Sequence variants of a minibinder against a DUF5606 protein

The target was a DUF5606 domain-containing protein from Chitinophagales.

Target sequence: MELKDVLSITGLPGLFSLVSTKNNGMVVKSLEDGRTQFVSSRIHGVSSLDNISVYLTQEETAELREVLIEMKKNEDSIPLPEVKAEPAQLKAYFKKIVPEYDEEKVHVSDMKKMVKWYATLKNHDLIPAEEEKSEPSEEEESAPNEEEKTEPSEETEKDVS

Starting binder sequence: NLREKIRERINELRFEMFILQRELSKFNLRPYGYPGEEQALDELYIIKEKVKKGAKLSEEEKKEVERIVKEMERILKEYRELAKKYEEAQ

Every structure and every effect of a sequence change described here was predicted by computation, not measured.

The first mutant combined p.Ile10Val, p.Phe15Val and p.Ile19Leu in the binder's first helix. Ile10 had no lasting target contact, Phe15 lay against target Gly25, Met26 and Ser41, and Ile19 rested on target Thr21. The predicted grip was greatly loosened, and the starting design remained the reference for comparison. The mutant could not be placed reliably on the target. Losing the large ring at position 15 was a plausible cause, although the replacements were not separated.

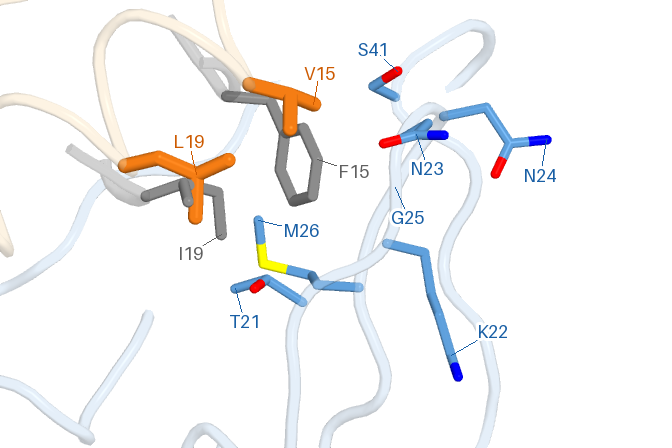
Binder p.Phe15Val and p.Ile19Leu, with old side chains in gray, new ones in orange, and target residues including Thr21, Gly25, Met26 and Ser41 in blue. Dashes in these pictures mark polar contacts in a single prediction; some don't hold up in repeat predictions, and the text doesn't count them.

The replacement p.Ile46Lys put a charge on the binder's second helix, where isoleucine had made no regular contact with the target. The modelled interface became stronger, and this mutant became the reference. Lys46 found no consistent partner either, though the binder sat differently. Lysine may have suited the helix surface better, but no direct contact explained the gain.

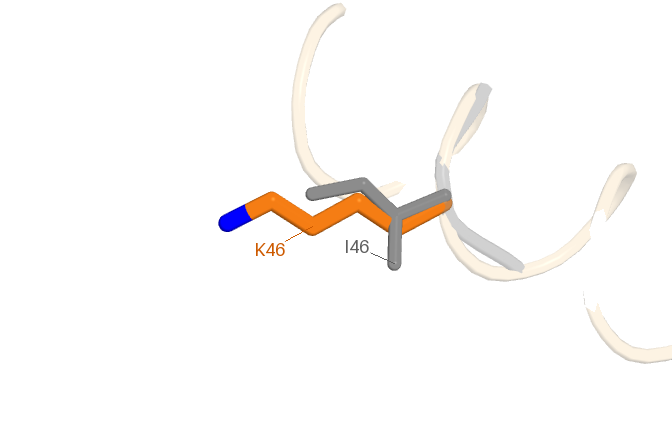
Binder p.Ile46Lys, with the old binder overlaid on the new pose and no target residue near enough to draw.

Next, p.Gln21Ser was examined, shortening a first-helix side chain that hydrogen bonded to target Asn51. Predicted binding was essentially unaffected, and the reference was kept. Serine also bonded to Asn51, suggesting that a smaller polar group could do the job. Binder Arg30 lost its salt bridge to target Glu63 at no evident cost.

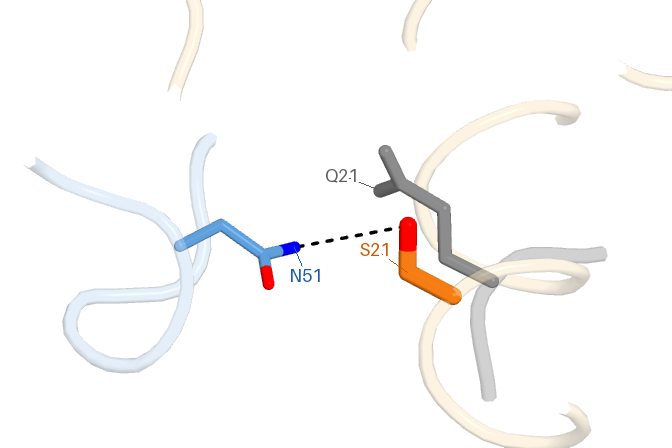
Binder p.Gln21Ser beside target Asn51.

Another mutant carried p.Ile19Leu, p.Pro31Phe and p.Ile47Leu. In the reference, Ile19 met target Thr21, loop residue Pro31 grazed target Asn51, and Ile47 in the second helix had no regular target partner. This mutant was predicted to bind more strongly, and all three replacements were carried forward. Leu19 still met Thr21, while the backbone of Phe31 hydrogen bonded to Asn51. Binder Gln21 traded its hydrogen bond to Asn51 for packing, and binder Arg30 settled against target Asp50 while losing its bridge to Glu63. Replacing proline frees a backbone NH and relaxes the loop geometry, which may have helped, but no single replacement could be credited.

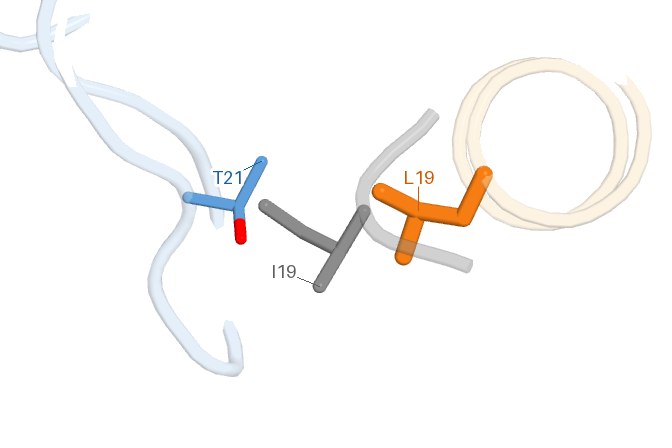
Binder p.Ile19Leu beside target Thr21.

The replacements p.Asn28Arg, p.Leu29Arg and p.Gly36Phe changed binder loop residues that had no persistent target contacts. The direction of predicted binding was downward, so the reference stood. The arginines only brushed the target's acidic tail around Ser137 to Glu139, and Phe36 lay against target Val160. Binder Phe31 lost its bond to target Asn51, and binder Arg30 its packing against Asp50. Contacts with a probably flexible tail may have been poor compensation for disturbing the loop.

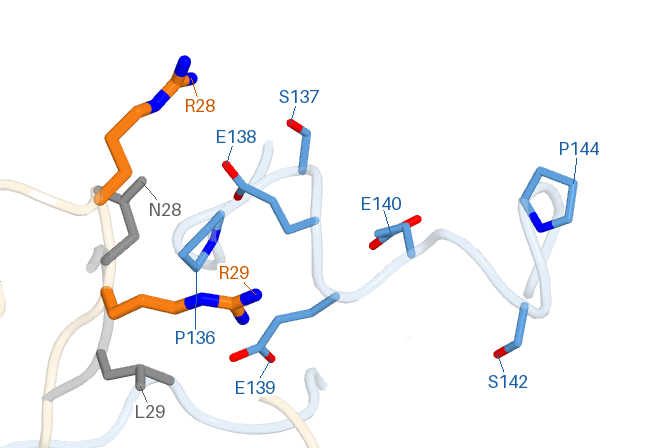
Binder p.Asn28Arg and p.Leu29Arg with target residues including Ser137, Glu138 and Glu139.

The binder was then altered by p.Leu29Tyr alone, at a loop position where leucine had no steady hold on the target. Its predicted grip was loosened sharply, and the replacement was dropped. Tyrosine gained no lasting contact, while the binder's Phe31 bond to target Asn51 and its Arg30 packing against target Asp50 again disappeared. The effect was probably indirect, with a bulky, rigid ring changing how the loop sat.

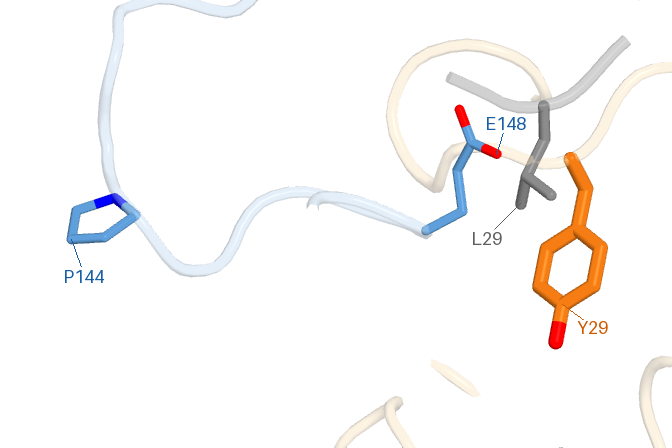
Binder p.Leu29Tyr with target Pro144 and Glu148.

The next mutant joined p.Arg14Phe, p.Phe31Ile and p.Glu37Gln. Arg14 in the first helix had lightly touched target Val46, while in the loop Phe31 had bonded to target Asn51 and Glu37 had skimmed target Tyr55. Under these replacements the modelled interface became weaker, and none was kept. Phe14 only grazed target Gly45 and Val46, Ile31 preserved the backbone bond, and Gln37 lost touch with Tyr55. These small differences did not single out a cause.

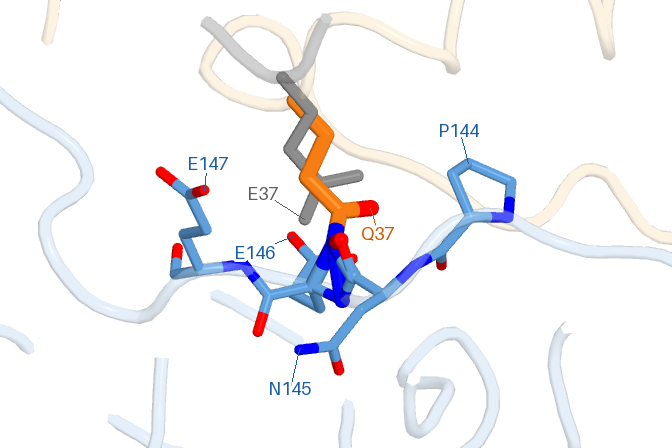
Binder p.Glu37Gln, with the old binder overlaid on the new pose, and target Pro144, Asn145, Glu146 and Glu147.

The loop replacement p.Tyr32Leu was examined at a residue that leaned on target Asn51 and Glu63. Computed binding was about the same, and Tyr32 stayed in the reference. Leucine covered the same target residues, so the aromatic ring appeared dispensable. Binder Phe31 lost its bond to Asn51, perhaps offset by new hydrogen bonds from binder Gln21 to Asn51 and from binder Arg30 to the backbone of target Asp50.

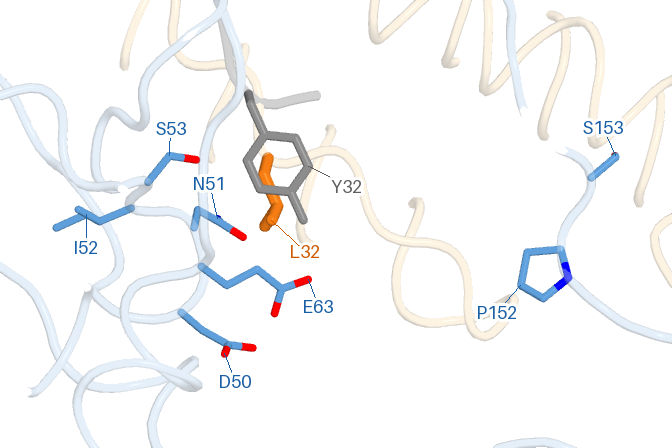
Binder p.Tyr32Leu with target residues including Asp50, Asn51 and Glu63.

With p.Glu8Asp, a first-helix acid that lay against target Arg42 was shortened by one carbon. The mutant was expected to bind about as strongly as the reference and was not adopted. Asp8 kept the packing and added a salt bridge to Arg42. Exposed ion pairs compete with water, which may be why the addition brought no clear benefit.

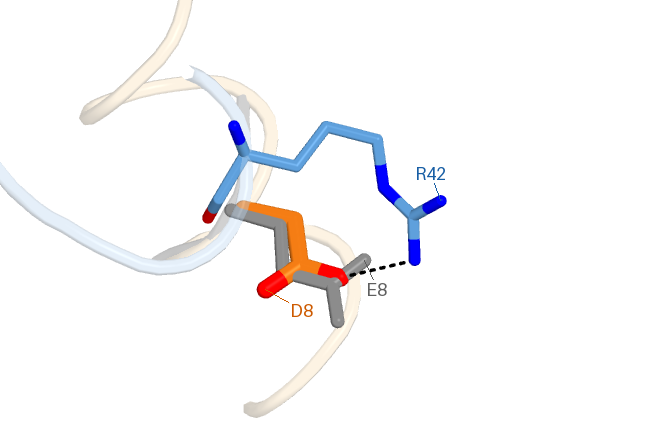
Binder p.Glu8Asp beside target Arg42, with the old binder overlaid on the new pose.

The replacement p.Phe15Leu removed the first-helix ring that covered target Gly25, Met26, Ser41 and Val46. Predicted binding went steeply downward, and Phe15 was retained. Leucine reached Gly25, Met26 and Val46 but not Ser41. Binder Asn11 also lost its hydrogen bond to the backbone of target Arg42, and binder Glu12 its backbone bond to Ser41. Hydrophobicity alone seemed insufficient: the broad, flat ring probably seated the helix so that the neighbouring polar bonds could form.

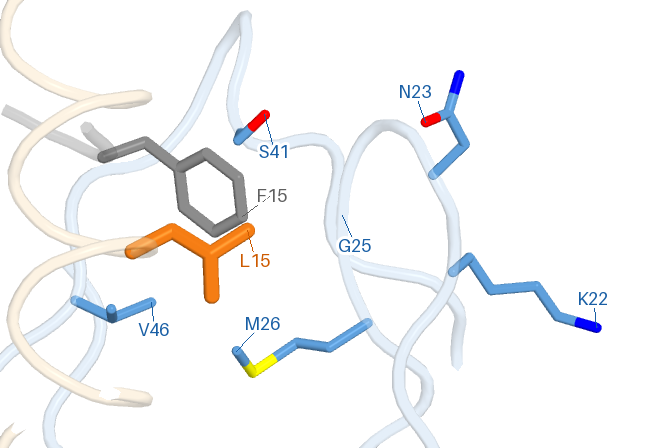
Binder p.Phe15Leu with target residues including Gly25, Met26, Ser41 and Val46.

The binder's third helix was altered by p.Tyr79Met, where tyrosine had made no sustained target contact. The modelled grip was loosened, and the reference was unchanged. Met79 did not engage the target either. Binder Arg14 gained a hydrogen bond to target Ser47 and binder Phe18 reached target Leu18, so the contacts did not explain the decline. Tyrosine may have supported the binder's own fold.

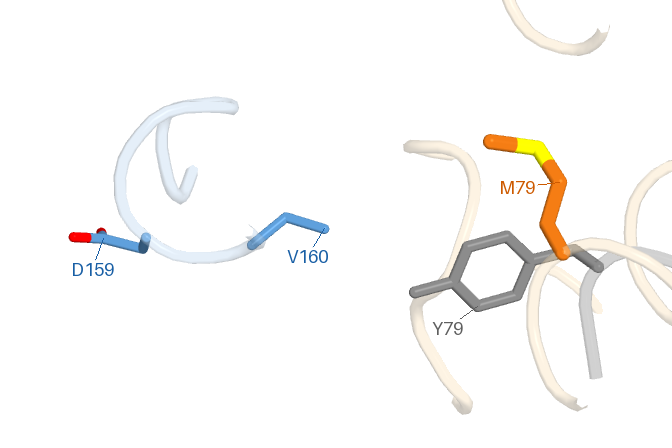
Binder p.Tyr79Met with target Asp159 and Val160.

In p.Glu37Tyr, an aromatic residue replaced the loop glutamate that had just reached target Tyr55. The predicted interface became weaker, and the mutant was set aside. Tyr37 found no stable partner, and binder Phe31 lost its bond to target Asn51. Together with the earlier mutant containing Gln37, this hinted that the negative charge was useful here, although that mutant had other changes too.

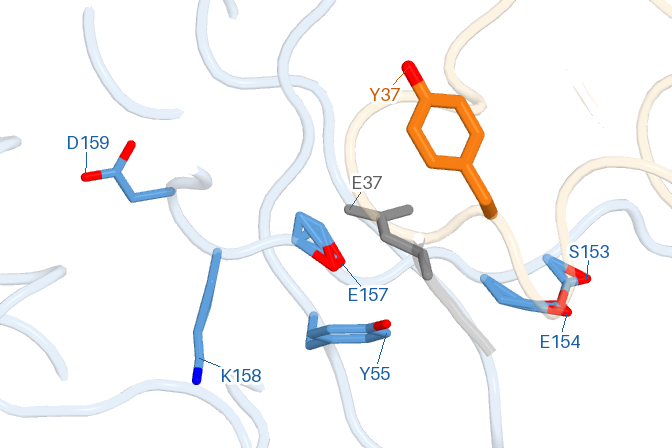
Binder p.Glu37Tyr with target residues including Tyr55, Glu157 and Lys158.

The first-helix replacements p.Arg7Asn, p.Glu12Asp and p.Phe15Val were examined together. Arg7 had no regular target contact, Glu12 had a backbone bond to target Ser41 plus packing and a salt bridge with Arg42, and Phe15 covered the patch around target Met26. Predicted binding was greatly diminished, and the reference stood. No dependable bound arrangement emerged. Since even leucine had been costly at position 15, the smaller valine was the leading suspect, though the other replacements may have contributed.

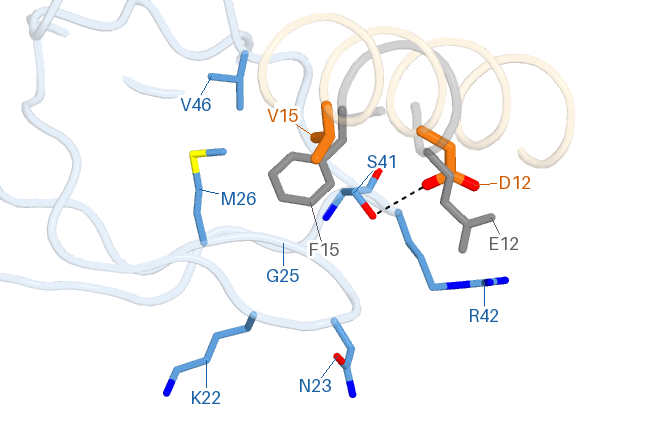
Binder p.Glu12Asp and p.Phe15Val with target residues including Met26, Ser41, Arg42 and Val46.

The replacement p.Arg14Gln removed a first-helix charge that had only glancing contact with target Val46. This mutant was predicted to bind about as strongly as the reference, which kept its arginine. Gln14 brushed target Gly45 and Val46, suggesting a peripheral position where the positive charge mattered little in this background.

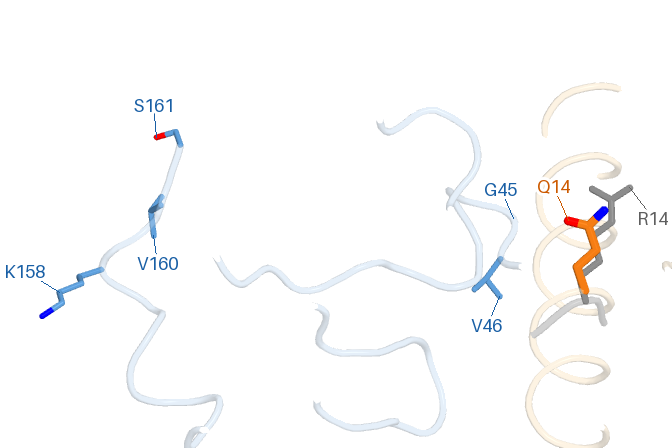
Binder p.Arg14Gln with target residues including Gly45 and Val46.

With p.Tyr32Arg, a positive charge replaced the loop ring resting on target Asn51 and Glu63. Computed binding moved downward, and the replacement was not kept. Binder Arg32 and Arg30 both formed salt bridges with Glu63, but binder positions 21 and 32 stopped packing against Asn51, and binder Arg22 lost its bond to the backbone of target Lys4. Given that leucine had been tolerated, covering Asn51 seemed more valuable than pairing charges.

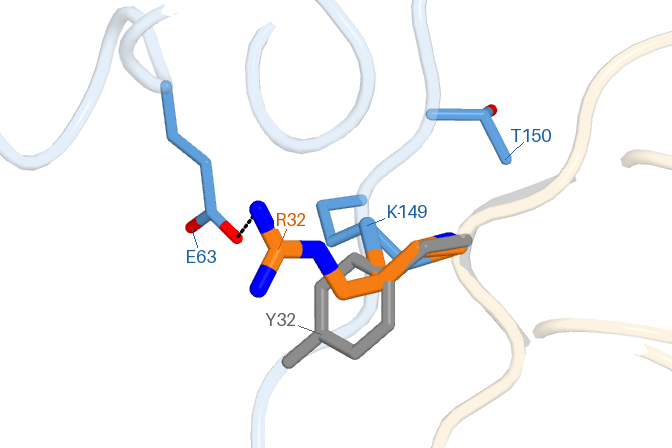
Binder p.Tyr32Arg with target Glu63, Lys149 and Thr150, the old binder overlaid on the new pose.

The binder loop was altered by p.Leu29Met, again at the leucine with no lasting target contact. The predicted grip was tightened, and this mutant became the reference. Met29 had no consistent target partner itself, but binder Arg14 gained a hydrogen bond to target Ser47, binder Tyr34 bonded to the backbone of target Ser48, and binder Phe18 met target Leu18. A flexible, uncharged side chain may have let the loop settle in a way that leucine, tyrosine and possibly arginine did not.

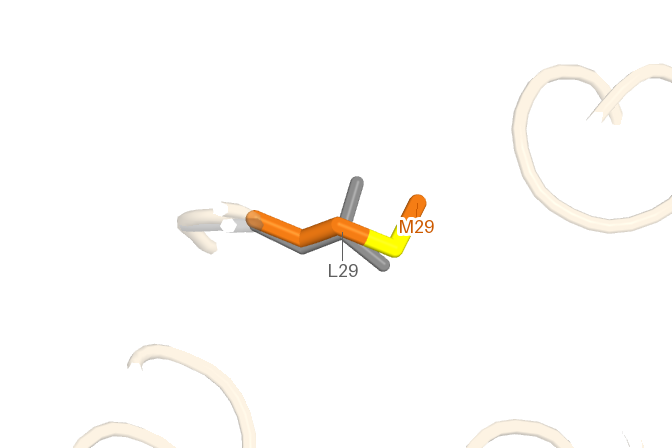
Binder p.Leu29Met, with the old binder overlaid on the new pose and no target residue within drawing distance.

A further mutant combined p.Asn28Gly and p.Phe31Val in the loop with p.Leu76Ile in the third helix. Of the old residues, only Phe31 had a persistent contact, its backbone bond to target Asn51. The modelled interface became much weaker, and the reference was retained. Val31 merely grazed Asn51, binder Tyr34 lost target Ser47 and Ser48, and binder Phe15 lost target Val46. A mobile glycine and a beta-branched valine may have reshaped the loop, but an effect of Ile76 on the fold could not be excluded.

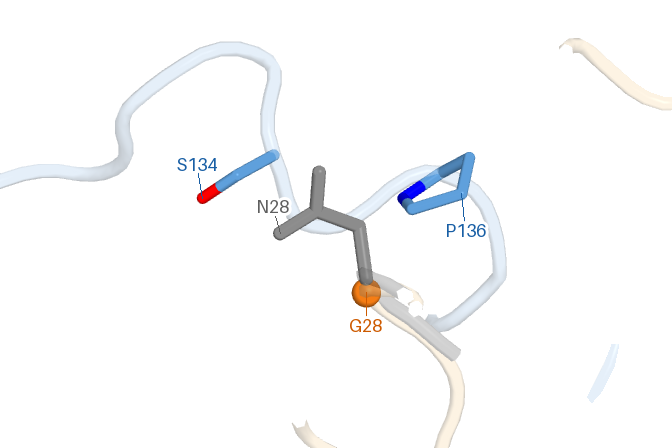
Binder p.Asn28Gly with target Ser134 and Pro136, the old binder overlaid on the new pose.

The best design overall carried p.Ile19Leu, p.Leu29Met, p.Pro31Phe, p.Ile46Lys and p.Ile47Leu, and its predicted binding was far better than that of the start.

Final binder sequence: NLREKIRERINELRFEMFLLQRELSKFNMRFYGYPGEEQALDELYKLKEKVKKGAKLSEEEKKEVERIVKEMERILKEYRELAKKYEEAQ

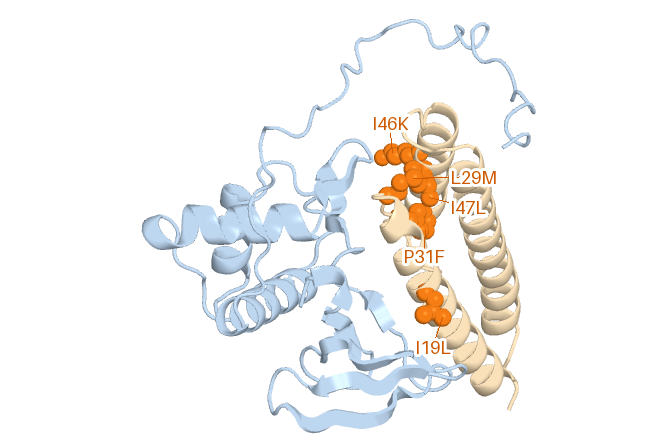
The whole final complex, with the target in pale blue, the binder in pale orange, and side chains that differ from the start as orange spheres.

The predictions favored a binder that held this target with its first helix and the following loop. The clearest preference was for phenylalanine at binder position 15, over target Gly25, Met26, Ser41 and Val46. Beside it, binder Asn11 and Glu12 bonded to the target backbone from Ser41 to Ile43. Binder Phe18 and Leu19 supplied hydrophobic packing, while binder Arg22 and Arg30 paired with target Asp5 and Asp50. Further along, binder Glu38, Gln39 and Glu43 made polar contacts around target Tyr55 and Thr61. Most of these supporting positions were never varied, so their importance rested on the modelled structure alone.

In the binder loop, the predictions favored methionine at 29, tyrosine or leucine at 32 to cover target Asn51 and Glu63, glutamate at 37 and, less certainly, a residue at 31 whose backbone could bond to Asn51. Away from direct contact, they favored binder Lys46 and Tyr79, while interface positions 8, 14 and 21 each accepted another polar side chain. They argued against shrinking Phe15, placing tyrosine at 29, or giving up packing at 32 for an extra salt bridge.